# Sequential single-residue changes in a nanobody against a RelE/ParE family toxin

The target was a type II toxin-antitoxin system toxin of the RelE/ParE family from Streptomycetaceae.

Target sequence: MYALKYDATIAAVWDSLPPSVSARLSDVLASACTDPFTVTVPYGEDDGIMRMLVLDEVLVVIYLGHQTKTLHIYQIDYLG

Starting nanobody, numbered sequentially from its first residue: EVQLVESGGGLVQAGGSLRLSCVASGINIGIRNMAWYRQPPGNERDWVATIFLLSTTYADSVKGRFTVSRDNAKNTLYLQMNSLEPEDTATYYCWDDFREIWGQGTLVTVSS

The predicted pose of the binder on its target:
Amino acid sequence: MYALKYDATIAAVWDSLPPSVSARLSDVLASACTDPFTVTVPYGEDDGIMRMLVLDEVLVVIYLGHQTKTLHIYQIDYLG
Amino acid sequence: EVQLVESGGGLVQAGGSLRLSCVASGINIGIRNMAWYRQPPGNERDWVATIFLLSTTYADSVKGRFTVSRDNAKNTLYLQMNSLEPEDTATYYCWDDFREIWGQGTLVTVSS
Repeated sequence: MYALKYDATIAAVWDSLPPSVSARLSDVLASACTDPFTVTVPYGEDDGIMRMLVLDEVLVVIYLGHQTKTLHIYQIDYLG
Repeated sequence: EVQLVESGGGLVQAGGSLRLSCVASGINIGIRNMAWYRQPPGNERDWVATIFLLSTTYADSVKGRFTVSRDNAKNTLYLQMNSLEPEDTATYYCWDDFREIWGQGTLVTVSS
């Protein structure tokens, strides 16, 4: 199971999301931390590291630290 | 502004149950490392339970009696307290680790 990591910039974007969107994303992020390849698609080249979550009007780019067992939120795009 | 507002405290007899709520505004709690603490009268604030995604951990003194949970759609953190003892008497606070923000607290009094 991967540990979720994010910085203050990501936290601020997350906090600005509509609550219904953040609730749905939270469920998918929990699933991604359990099995990151099941619910994500490659972001760019399929290097097994940079992945993307796509839901309704929001895109989340993550990166995986396989050695550290960490899942980092790199970018959140709310398309509105 | 970020606020955490606890509720659900009150007077309860030993052996009873209570469910505390902590409603958050200004943050979305789904990815937060959040916790419950309690401050017994005249004592320091003690850790009770932590929740982060699917993971929960508990202080030894409350294991098997207390359950932390959250409802992401309602942006609310819960603490279900069963088999209450007089030693559980305290003001209970919710805590957001990332912002280092406390709620105002809700008083729980357990009578024998």

Both the complex structures and the binding outcomes described here were computed, not measured.

## 1. L54I

The first round changed L54, in the second binding loop (CDR2) of the starting nanobody, to isoleucine. L54 packed against M1 and A30 of the target, a small nonpolar contact at one edge of the interface.

The L54I variant was predicted to associate with the target less readily than the starting design, which therefore remained the current lead. The new side chain could not be placed with confidence. Isoleucine is as greasy as leucine and the same size, so the difference probably lay in its shape, which branches closer to the backbone.

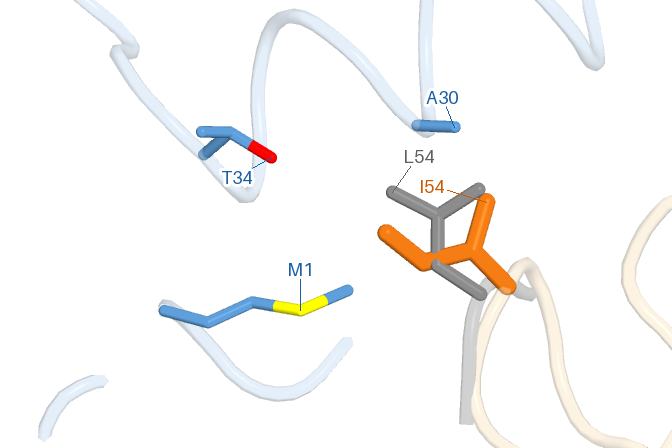
Close-up of L54I in the binder, with the old side chain in gray, the new one in orange and target residues M1, A30 and T34 in blue. Throughout, dashed lines are the polar contacts of just the one model drawn; the text counts only contacts that most of the models share.

## 2. R32P

R32, in the first binding loop (CDR1), was changed to proline. The arginine formed a salt bridge with D15, an acidic residue on a target helix.

Relative to the current lead, R32P was predicted to make the binder a poorer binder of the target, and the change was dropped. The model gave no reliable position for P32. Proline is uncharged and has no polar group in its side chain, so it could not have replaced the salt bridge; that loss is a likely reason for the result.

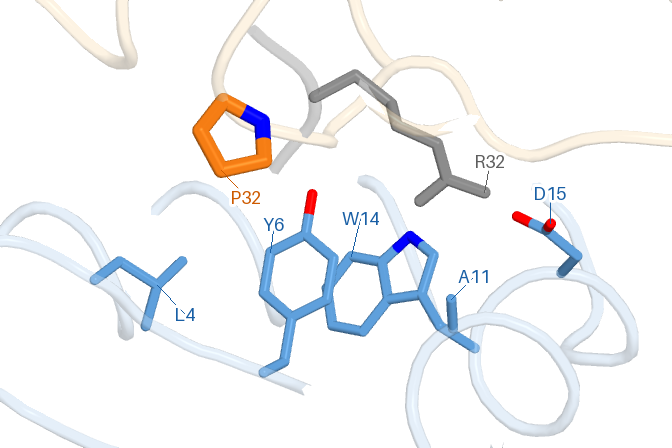
Close-up of R32P, laid onto the earlier design's pose, with target residues L4, Y6, A11, W14 and D15.

## 3. R32H

The same arginine was next changed to histidine. As before, the contact at stake was the salt bridge between R32 and the target's D15.

R32H was predicted to leave the nanobody a stronger binder, and it was carried forward as the current lead. H32 made a hydrogen bond to D15 in place of the salt bridge. Nearby, the side chain of N28 gained a hydrogen bond to the backbone of D15 and also packed against that residue. A smaller polar side chain may have suited this spot better than the long arginine, perhaps by making room for N28.

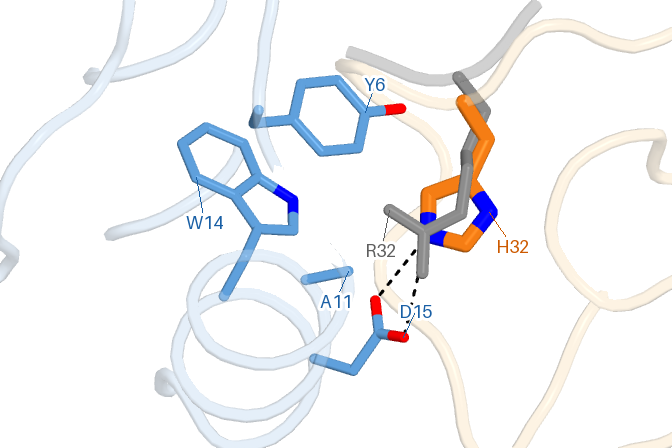
Close-up of R32H, with target residues Y6, A11, W14 and D15.

## 4. N28L

N28, also in CDR1, was changed to leucine. This asparagine was heavily engaged. Its backbone hydrogen-bonded to W14 and D15, while its side chain hydrogen-bonded to S22 and to the backbone of W14, D15 and L17. It also packed against W14, D15 and S22.

The N28L variant was predicted to associate less readily than the current lead, which stayed unchanged. L28 kept the backbone hydrogen bonds and packed against D15, L17, P19 and S22, and F52 of the binder newly packed against Y6. What disappeared was every hydrogen bond made by the side chain. Leucine cannot form them, and the extra nonpolar contact apparently did not make up for them.

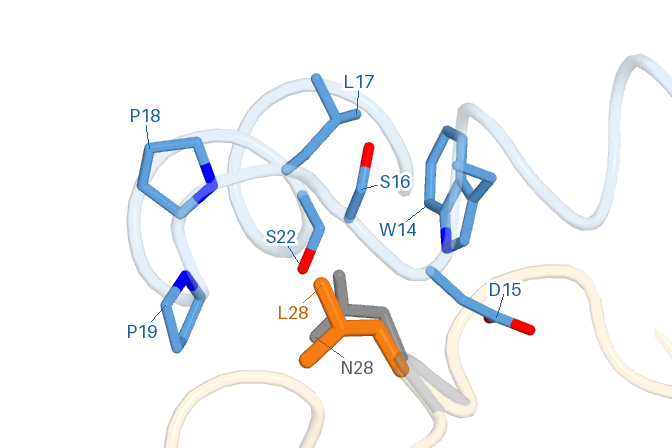
Close-up of N28L, with target residues W14, D15, S16, L17, P18, P19 and S22.

## 5. F98R

F98, in the third binding loop (CDR3), was changed to arginine. The phenylalanine packed against Y6, A8 and A11 of the target, so the change put a long, charged side chain where an aromatic ring had been.

Relative to the current lead, F98R was predicted to make the nanobody a better binder of the target, and it became the new lead alongside H32. The side chain of R98 hydrogen-bonded to the backbone of Y6 while still packing against Y6 and A11. Contact with A8 was lost, as was the hydrogen bond from N28 to the backbone of D15. Arginine can combine nonpolar packing with polar bonding, which probably explains the gain.

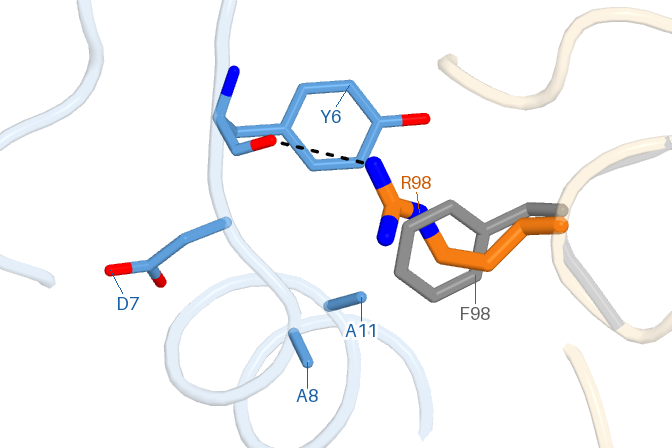
Close-up of F98R, with target residues Y6, D7, A8 and A11.

## 6. N28D

The next change returned to N28, replacing it with aspartate. In the current lead, the asparagine's backbone still bonded to W14 and D15. Its side chain bonded to S22 and to the backbone of W14 and L17, and packed against W14 and S22.

N28D was predicted to leave the nanobody a much weaker binder, and it was set aside. No trustworthy placement emerged for D28. Aspartate is nearly the same size as asparagine but negatively charged, so repulsion from the target's own D15 is a plausible cause.

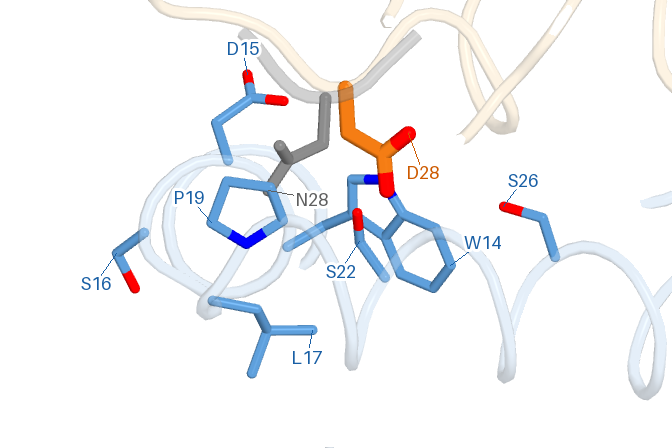
Close-up of N28D, laid onto the earlier design's pose, with target residues W14, D15, S16, L17, P19, S22 and S26.

## 7. I31F

I31, in CDR1, was changed to phenylalanine. The isoleucine packed against L4, Y6 and W14, and its backbone hydrogen-bonded to Y6.

The I31F variant was predicted to associate far less readily with the target than the current lead, so I31 was retained. The model could not settle F31 into a dependable position. Phenylalanine is also nonpolar but considerably bulkier, and the likeliest explanation is that the site had too little room for the ring.

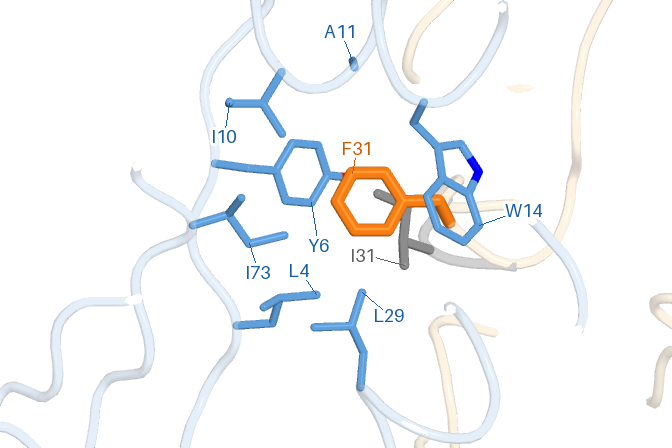
Close-up of I31F, with target residues L4, Y6, I10, A11, W14, L29 and I73.

## 8. G30A

G30, the neighbor of I31 in CDR1, was changed to alanine. With no side chain, the glycine made only slight contact with W14 and S26.

Relative to the current lead, G30A was predicted to make the nanobody a much poorer binder, and the glycine was kept. The position of A30 in the binder was uncertain. The change added just one methyl group, so the result hints at tight quarters here, although the few contacts seen cannot confirm it.

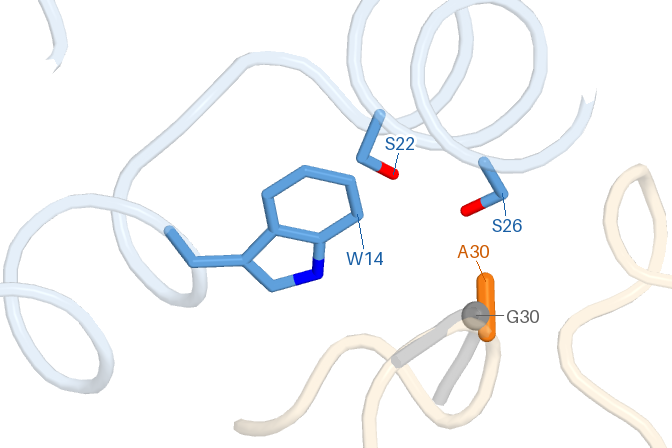
Close-up of G30A, laid onto the earlier design's pose, with target residues W14, S22 and S26.

## 9. I31L

I31 was then changed to leucine, a residue of equal size and similar greasiness. The contacts at stake were again the packing against L4, Y6 and W14 and the backbone hydrogen bond to Y6.

I31L was predicted to leave the nanobody a much weaker binder, and the current lead stood. Yet L31 kept every one of those contacts and added packing against L29. The contacts therefore do not explain the drop. A poorer fit of leucine's different shape is possible, but it remains a guess.

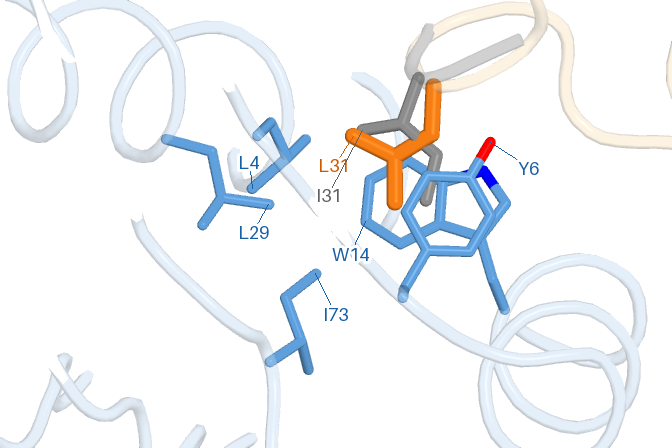
Close-up of I31L, with target residues L4, Y6, W14, L29 and I73.

## 10. I31V

The next round changed I31 to valine, which has the same branching near the backbone but is one carbon shorter. The isoleucine's packing against L4, Y6 and W14 was again in question, as was its backbone bond to Y6.

The I31V variant was predicted to associate far less readily than the current lead, and it was not adopted. V31 had no confidently modelled position. Its smaller side chain probably filled the nonpolar site less completely.

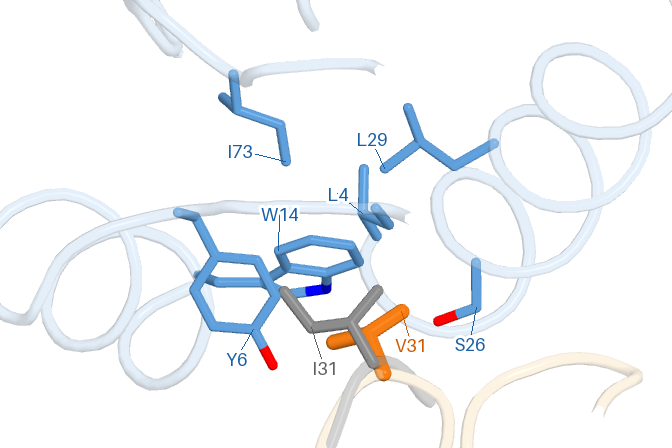
Close-up of I31V, with target residues L4, Y6, W14, S26, L29 and I73.

## 11. L54G

L54 in CDR2 was changed to glycine, removing the side chain that packed against M1 and A30.

Relative to the current lead, L54G was predicted to make the nanobody a much poorer binder of the target, and L54 was kept. G54 held no lasting contact with the target. N28 regained the hydrogen bond from its side chain to the backbone of D15, but this evidently did not compensate. The loss of nonpolar packing is the simplest explanation.

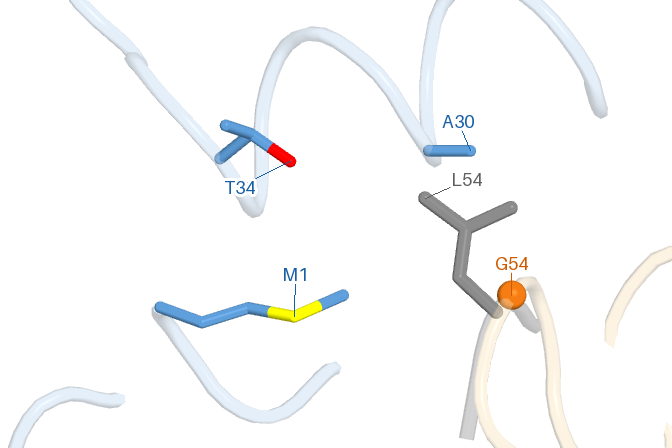
Close-up of L54G, with target residues M1, A30 and T34.

## 12. L53R

L53, beside L54 in CDR2, was changed to arginine. The leucine packed against L4, a nonpolar residue on a target strand.

L53R was predicted to leave the nanobody a much weaker binder, and it was rejected. R53 could not be positioned reliably. Placing a charged side chain against a greasy neighbor such as L4 is generally unfavorable, which probably contributed.

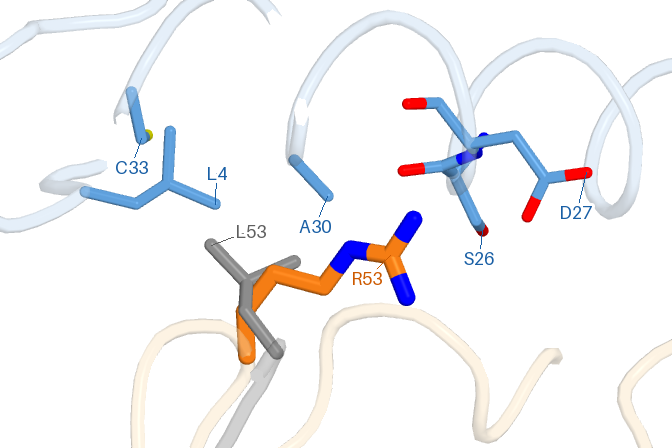
Close-up of L53R, laid onto the earlier design's pose, with target residues L4, S26, D27, A30 and C33.

## 13. I27T

I27, at the start of the CDR1 contact region, was changed to threonine. The isoleucine packed against D15.

The I27T variant was predicted to associate less readily than the current lead, which was left as it was. T27 hydrogen-bonded to D15, and the framework residue N72 gained packing against S26 and a hydrogen bond to D27. However, H32 lost its own hydrogen bond to D15. The new polar contact may thus have come at the expense of an existing one.

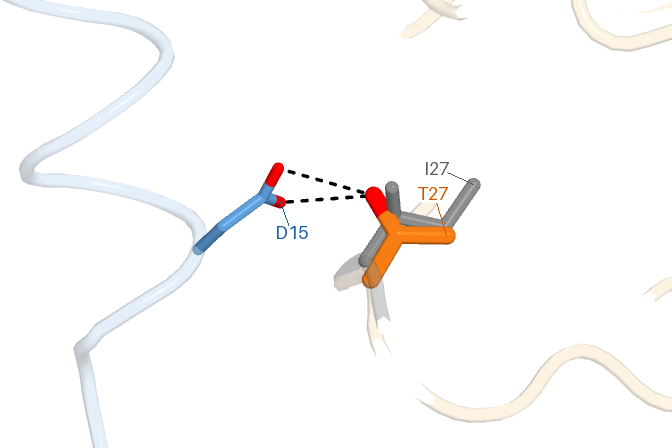
Close-up of I27T, with target residue D15.

## 14. R98Y

R98 in CDR3 was changed to tyrosine, an aromatic residue like the original phenylalanine but with a polar hydroxyl group. The arginine's side chain hydrogen-bonded to the backbone of Y6 and packed against Y6 and A11.

Relative to the current lead, R98Y was predicted to make the nanobody a poorer binder, and R98 stayed. The side chain of Y98 hydrogen-bonded to the backbone of A8 and packed against A8 and A11, giving up Y6. Since tyrosine could still pack and hydrogen-bond, the loss of the positive charge or of the Y6 contact may have mattered.

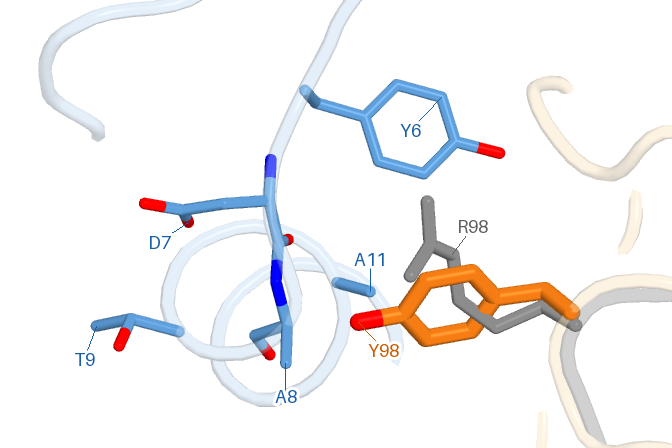
Close-up of R98Y, with target residues Y6, D7, A8, T9 and A11.

## 15. F52M

F52, in CDR2, was changed to methionine, swapping a rigid ring for a flexible nonpolar chain. The phenylalanine packed against L4.

F52M was predicted to leave the nanobody a stronger binder, and it was carried forward into the current lead. M52 itself kept no steady contact with the target. Instead, L53 gained packing against L29, and L54 gained packing against C33. The benefit may therefore have been indirect, with the less bulky methionine letting its neighbors settle closer.

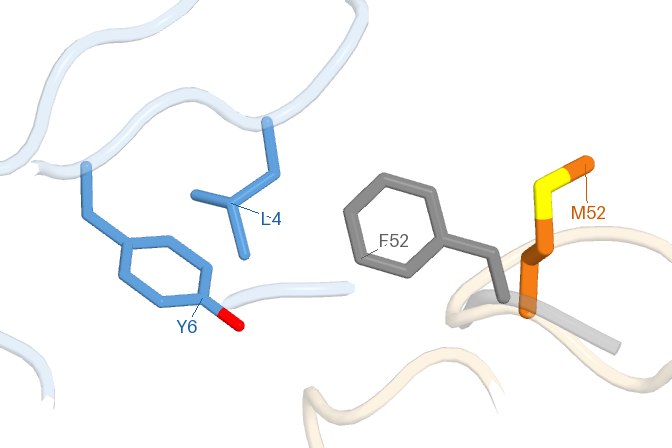
Close-up of F52M, with target residues L4 and Y6.

## 16. H32R

H32 was changed back to arginine, now in the presence of R98 and M52. The histidine hydrogen-bonded to D15.

The H32R variant was predicted to associate less readily than the current lead, so the histidine was retained. R32 restored the salt bridge with D15, and I31 gained packing against S26. Against that, I31 lost its backbone hydrogen bond to Y6, and N28 no longer packed against D15. The stronger charge pairing apparently did not repay this disturbance of its neighbors.

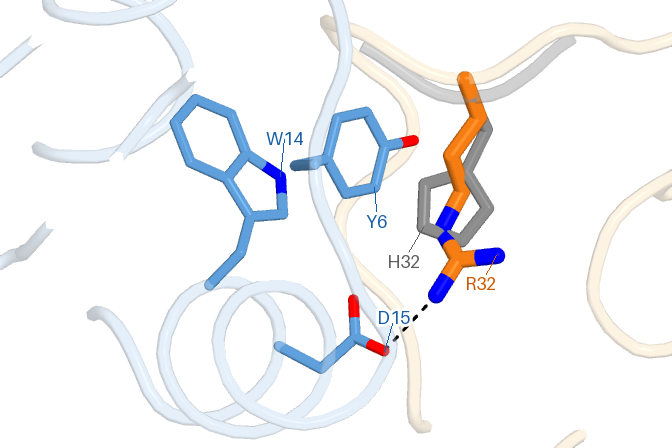
Close-up of H32R, with target residues Y6, W14 and D15.

## Final design

The overall best design carried R32H, F98R and F52M, and was predicted to be a far stronger binder than the starting nanobody.

Final nanobody sequence: EVQLVESGGGLVQAGGSLRLSCVASGINIGIHNMAWYRQPPGNERDWVATIMLLSTTYADSVKGRFTVSRDNAKNTLYLQMNSLEPEDTATYYCWDDRREIWGQGTLVTVSS

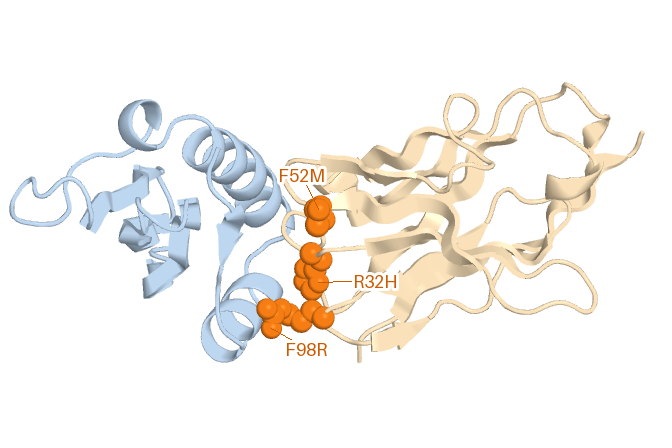
The whole final complex, with the target in pale blue, the binder in pale orange and the side chains that differ from the start as orange spheres.

## What this target wants from a binder

The predictions favored a CDR1 that combines polar bonding with a closely fitted nonpolar contact. At position 28, asparagine served best among the residues tried: leucine lost the side-chain hydrogen bonds, and aspartate brought a negative charge close to the target's D15. At 31, isoleucine outranked phenylalanine, leucine and valine by a wide margin, so even conservative swaps there looked risky, though the leucine result remains unexplained. Glycine was preferred to alanine at 30, and isoleucine to threonine at 27.

Facing D15, position 32 favored histidine over arginine in two different backgrounds, and proline also fell short. A salt bridge was therefore not the better answer at that position. R99 formed one with D15 throughout the final interface, but it was never varied, so its importance is untested.

In CDR2, the predictions favored leucine at 53 and 54, near the nonpolar patch formed by L4, L29, A30, C33 and M1. Charge at 53, or loss of the side chain at 54, was heavily penalized, and isoleucine at 54 also did worse. Methionine at 52 was preferred to phenylalanine, perhaps through its effect on those leucines. In CDR3, position 98 favored arginine, which could both pack and hydrogen-bond near Y6, over either aromatic residue tried.

The main things to avoid, on these predictions, were added negative charge near D15, charge against the nonpolar patch, and changes of size or shape at the tightly fitted CDR1 positions. A new contact alone was a poor guide, since several changes gained one and still ranked lower.